Q: The target is Immunity protein 50 from Bacillaceae, possibly a single domain of it: MINNIDLITAKTGRFSLGDFKYIVGFFLSFQIELSEKTSLLDIDYIYEVDNNQYIIRLRFYHPEDINFESGGPYHQINFTIDDIRDCGWEDKNYKVFDYEDETLRFYCTQIEVISVKETVYII
The starting nanobody is: QVQLQESGGGLVQPGGSLRLSCAASGSVSNIYSMGWYRQTPGNQRELVATITSDGKINYADSLKGRFTISRENAENTVYLQMNSLKPEDTAIYYCKYVLLLGEFEAYNYWGQGTQVTVSS

Computed backbone of the complex, before any changes:
Amino acid sequence: MINNIDLITAKTGRFSLGDFKYIVGFFLSFQIELSEKTSLLDIDYIYEVDNNQYIIRLRFYHPEDINFESGGPYHQINFTIDDIRDCGWEDKNYKVFDYEDETLRFYCTQIEVISVKETVYII
Amino acid sequence: QVQLQESGGGLVQPGGSLRLSCAASGSVSNIYSMGWYRQTPGNQRELVATITSDGKINYADSLKGRFTISRENAENTVYLQMNSLKPEDTAIYYCKYVLLLGEFEAYNYWGQGTQVTVSS
């Protein structure tokens, strides 16, 4: 389950993975909080609904096996998430990837919406 | 098709209390969250409070401590307890449900709104 989906639906009326169109930011960090080590991948996406554009930050907890094939002045994404909790893999709850070309692929434990802001993004 | 029915609005004196409720009817399954928003004329709807199906609660910062959101799981009903009401709380209060369609799709449903008026 993705946390804080309400931040998206409150502004846009719906949440759908197919509405995520481009990646505009990619931030990997390693943190220590109250003696707990946490790795985070924050990705900023362009999200499009009904001719409106939003920049949405998603936070992926404990990302593993990150593969990202970048190039050019923009990155189109065909974003999807598979729930793999039933596959018996420890510490991997979700597979996050580009379903067309796999230009992005990683695993994570938890997914959270951090922010949603109106924007204009021109390719 | 989901339909939402708000109740409990009305006229109350400053310092008073009201309890709003919102019940869902129709094909209600896979509730992600329920919540309350309010709107004054000429302004956008603003968040009051939300509660997720797993019990996570979020309040607008300015309203924290005076308003309490709760839910009745068995009847798909959400409540807003509003205490210490002030004239600036006067607004139309809307309930909102977010329903999941599949694992990673969600849609809003809005109620028709209920008027809350705080005046002496």
Where do they meet?

A: The site spans the target's N-terminal loop, helical residues including Asp6, Thr9 and Ala10, the stretch from Gly13 to Leu17, and strand residues Ile81, Asp83 and Tyr94. The binder's CDR1 meets the N-terminal end, its framework Tyr37 rests on Ala10, and CDR3 supplies the other contacts. Numbering is sequential along each chain, not an antibody scheme. All structures and outcomes here are computed rather than measured.

Q: What does Y107F do?

A: It is predicted to be harmless, with no real gain. In CDR3, Phe107 lies against the target's Arg14 just as Tyr107 does, so the hydroxyl appears dispensable. The starting design remains the running best.

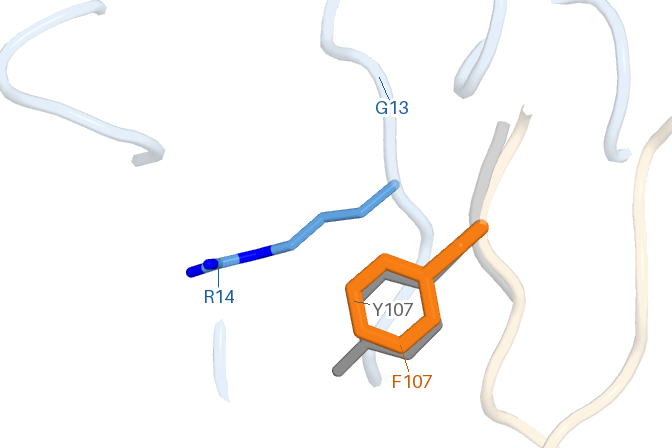
Y107F beside target Gly13 and Arg14, with the old side chain gray, the new one orange and target residues blue. Throughout, dashed lines are the polar contacts of just the one model drawn; the text goes by what most predictions agree on, which may be fewer bonds.

Q: How about F104V?

A: Predicted binding is greatly reduced. The binder's Phe104, in CDR3, nestles against the target's Ile2, Leu17, Ile81 and Tyr94, whereas the valine candidate has no reliable placement. Valine is probably too small to cover this hydrophobic patch.

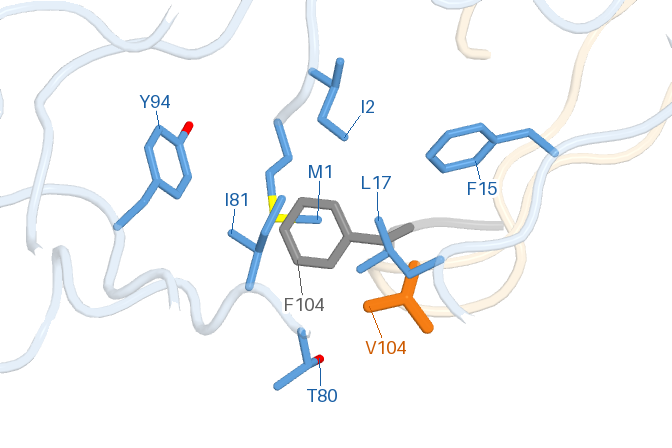
F104V with target residues including Ile2, Leu17, Ile81 and Tyr94.

Q: And Y32L together with F104P?

A: The pair is predicted to be very damaging. In CDR1, Tyr32 lies against the target's Met1, Ile5 and Asp6 and hydrogen-bonds to the backbone of Ile2, Asn4 and Ile5. Leucine's side chain cannot make such bonds, and proline removes the aromatic ring at 104. No dependable complex emerges, and the blame cannot be divided.

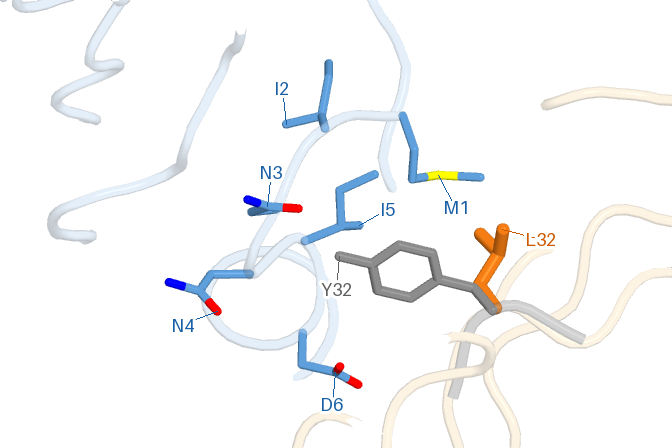
Y32L, overlaid on the earlier design's pose, beside target Met1 through Asp6.

Q: What happens with Y107H?

A: The modelled interaction gets weaker. Tyrosine leans on the target's Arg14, but with histidine the binder's position is uncertain. The smaller, more polar ring may be a poorer partner for arginine.

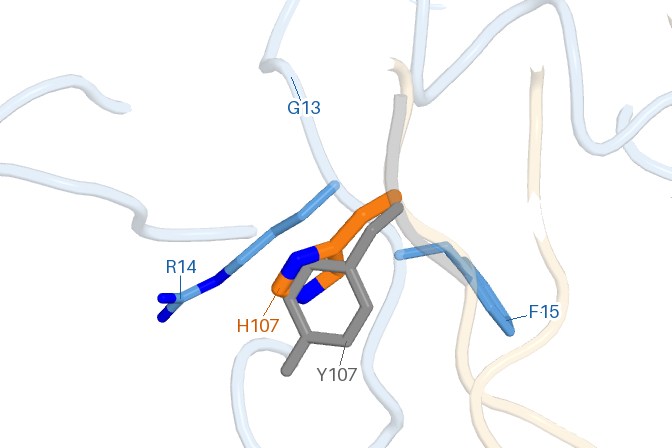
Y107H near target Gly13, Arg14 and Phe15.

Q: What about combining S33G and L100F?

A: Predicted binding is sharply reduced. Ser33 in CDR1 hydrogen-bonds to the target's Asp6, and Leu100 in CDR3 touches its Met1. Glycine removes the hydroxyl and phenylalanine adds bulk; either or both could be why this candidate cannot be placed with confidence.

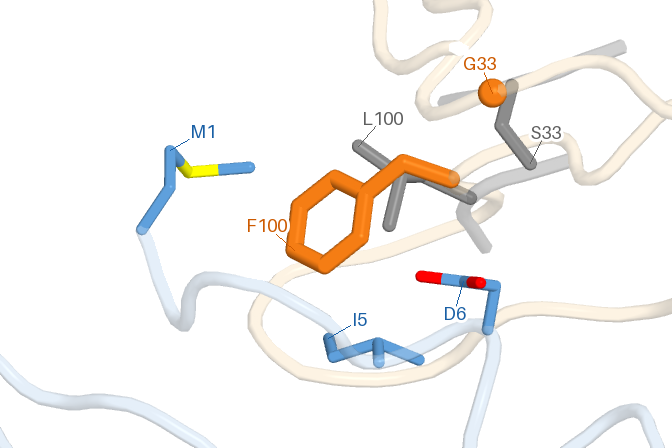
S33G and L100F with target Met1, Ile5 and Asp6.

Q: How does G102A fare?

A: It is predicted to be helpful, and this candidate becomes the running best. Neither glycine nor alanine at this CDR3 position keeps a steady contact with the target, though the binder's Lys96 gains a hydrogen bond to target Thr9. Alanine restricts the backbone more than glycine, so it may steady the loop.

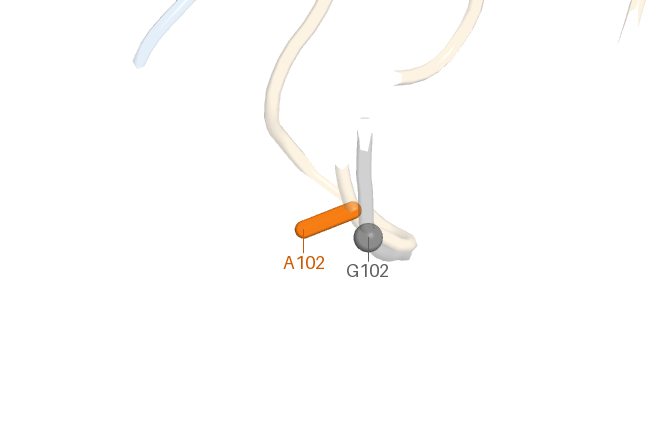
G102A, with no target residue close enough to be drawn.

Q: With Ala102 in place, what do Y32L and Y107R do?

A: The modelled interaction gets much weaker, with no trustworthy arrangement of the chains. Leucine gives up Tyr32's hydrogen bonds to the target backbone, while arginine puts a positive charge where Tyr107 meets the target's Arg14. Both are plausible causes, and neither is isolated.

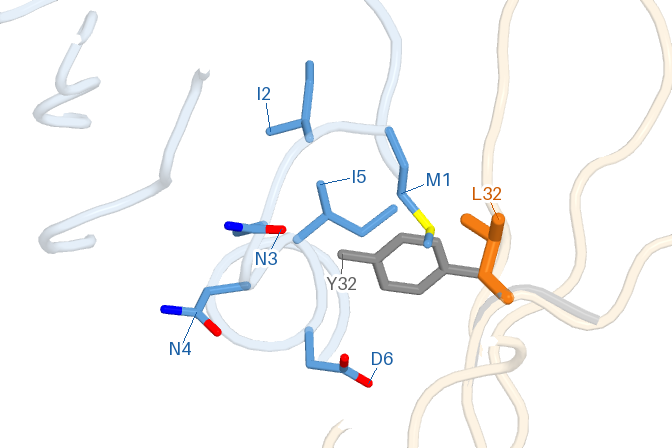
Y32L, superimposed on the earlier design's pose, with target Met1 through Asp6.

Q: And V98I with E103G?

A: Together they are predicted to be highly damaging. In CDR3, Val98 only grazes the target's Ile5, Asp6 and Thr9, and Glu103 sits against the like-charged target Asp83. Removing that repulsion might seem useful, yet the candidate finds no convincing fit. Isoleucine could crowd the helix or glycine could loosen the loop; the contacts do not settle it.

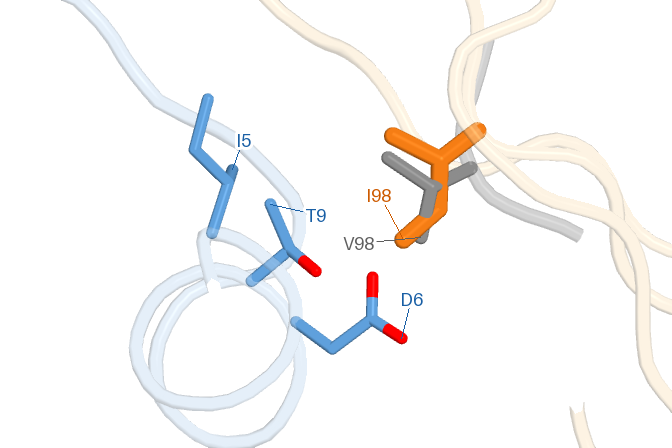
V98I next to target Ile5, Asp6 and Thr9.

Q: What does Y32K do?

A: Predicted binding is reduced by a wide margin. Tyrosine's packing and hydrogen bonding at the target's N-terminus give way to an uncertain complex. Lysine can donate hydrogen bonds too, so this single edit suggests that the site prefers a rigid ring with a polar tip to a flexible, charged chain.

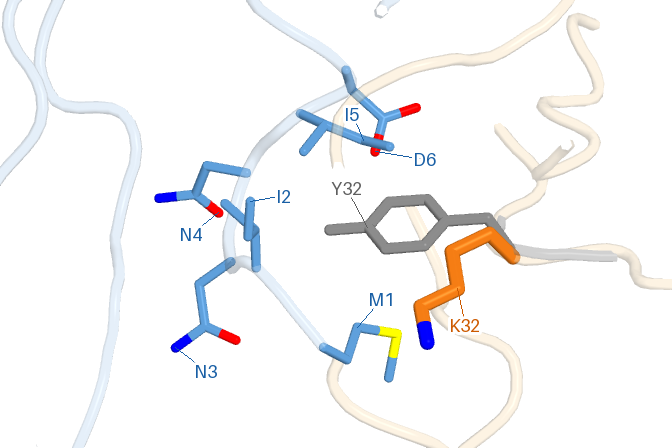
Y32K, laid onto the earlier design's pose, alongside target Met1 through Asp6.

Q: How about S33D?

A: It is predicted to be very harmful. Serine donates a hydrogen bond to the target's Asp6, whereas aspartate would face it with another negative charge. That repulsion may explain why no reliable complex appears.

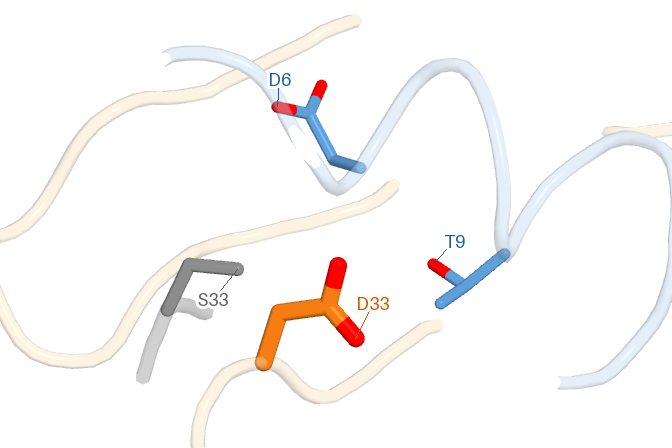
S33D with target Asp6 and Thr9.

Q: What comes of Y107E?

A: Predicted binding is improved, and Glu107 joins Ala102 in the running best. Where tyrosine rests on the target's Arg14, glutamate merely brushes Gly13 and Arg14. Attraction between opposite charges may contribute, but no salt bridge is seen, so the contacts alone do not explain the gain.

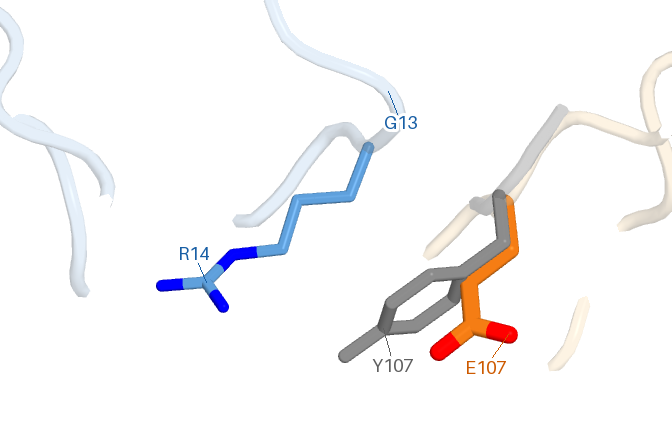
Y107E beside target Gly13 and Arg14.

Q: From there, what about L100F with E107D?

A: The modelled interaction gets far weaker, and the binder's placement becomes doubtful. Phenylalanine enlarges the side chain that meets the target's Met1, and aspartate shortens one that scarcely reaches Gly13 and Arg14. L100F is suspect after appearing in another poor candidate, but neither case isolates it.

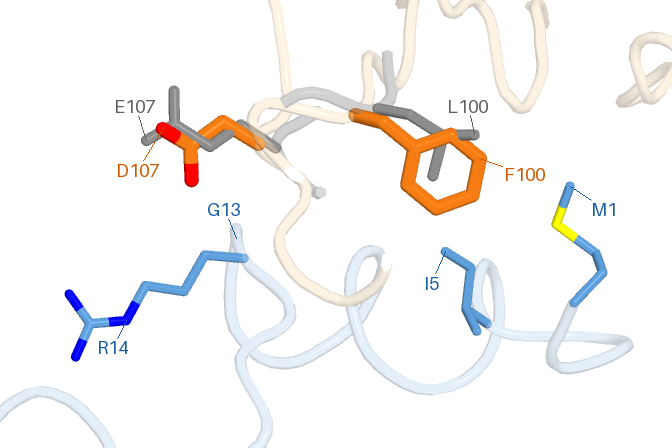
L100F and E107D with target Met1, Ile5, Gly13 and Arg14.

Q: And N108F?

A: This edit is predicted to be severely damaging. In CDR3, Asn108 fits against the target's Thr9 and Gly13, hydrogen-bonds to the Thr9 backbone and pairs backbone to backbone with Gly13. Phenylalanine yields no credible pose, perhaps because its ring is too large for such a close approach.

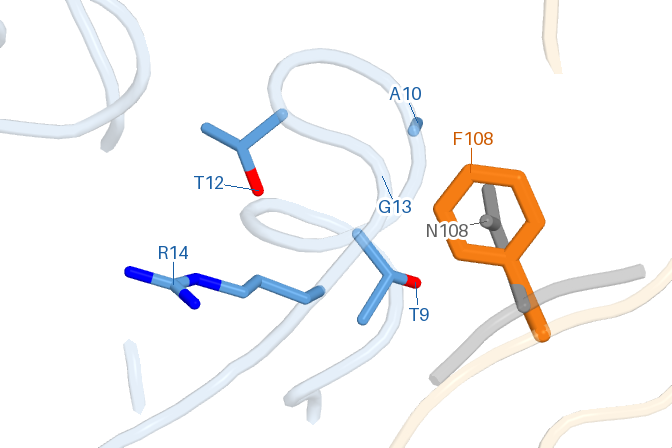
N108F among target Thr9, Ala10, Thr12, Gly13 and Arg14.

Q: What do K96Y and N108D do together?

A: The pair is predicted to be advantageous, and both edits enter the running best. In CDR3, Lys96 forms a salt bridge with the target's Asp6 and hydrogen-bonds to that residue's backbone and to Thr9. Tyr96 gives up Asp6, still bonds to Thr9, and settles against Ala10 with a hydrogen bond to its backbone. Asp108 keeps asparagine's packing and the Gly13 pairing, but loses the bond to the Thr9 backbone.

Elsewhere, the binder's Val98 now presses on target Asp6, while Ser33 loses its hydrogen bond there. A closer fit along the helix may outweigh the lost polar contacts, though neither edit can be credited alone.

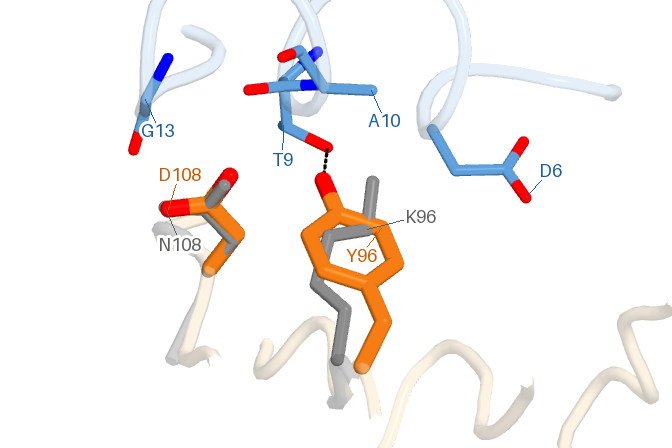
K96Y and N108D with target Asp6, Thr9, Ala10 and Gly13.

Q: How does F104G fare?

A: Predicted binding is heavily reduced, so Phe104 stays. Glycine makes a backbone hydrogen bond with the target's Leu17, but the ring's packing against Ile2, Leu17, Ile81 and Tyr94 is gone. The binder's Glu105 gains packing and a hydrogen bond with target Ser16, while Tyr32 parts from target Met1 and Glu103 from Asp83. The new contacts apparently cannot make up for an uncovered hydrophobic patch.

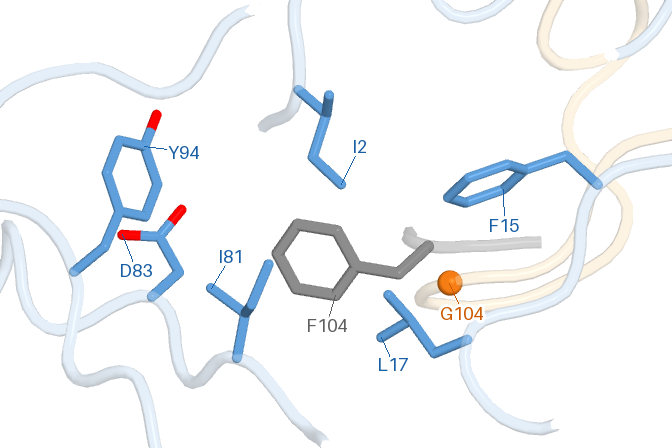
F104G with target Ile2, Phe15, Leu17, Ile81, Asp83 and Tyr94.

Q: Which design is best overall?

A: The one carrying K96Y, G102A, Y107E and N108D. Its interface is confidently modelled, and predicted binding is greatly improved over the start. Its sequence is: QVQLQESGGGLVQPGGSLRLSCAASGSVSNIYSMGWYRQTPGNQRELVATITSDGKINYADSLKGRFTISRENAENTVYLQMNSLKPEDTAIYYCYYVLLLAEFEAEDYWGQGTQVTVSS

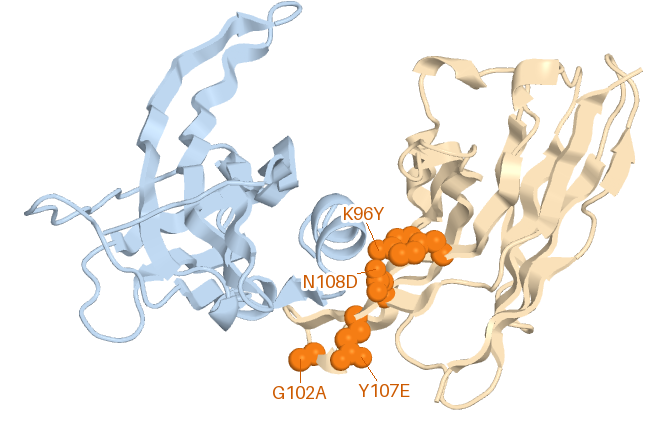
The whole final complex, with the target pale blue, the binder pale orange and side chains that differ from the start as orange spheres.

Q: What does this target want from a binder?

A: The predictions favor aromatic anchors on the binder: Phe104 over the target's hydrophobic patch, and Tyr32 bonded to its N-terminal backbone. Binder Tyr37, Tyr96 and Val98 line the target helix, while Ala106 and a compact, polar residue at 108 pair with the backbone of target Phe15 and Gly13. Tyr96 and Asp108 are supported only as a pair. Alanine is preferred to glycine at binder position 102, and glutamate to the rings tried at 107, near the target's Arg14.

The predictions argue against shrinking the binder's Phe104, or placing lysine at 32, aspartate at 33, histidine at 107 or a bulky ring at 108. Edits at 98, 100 and 103 fare badly in combinations, but their individual effects remain unknown.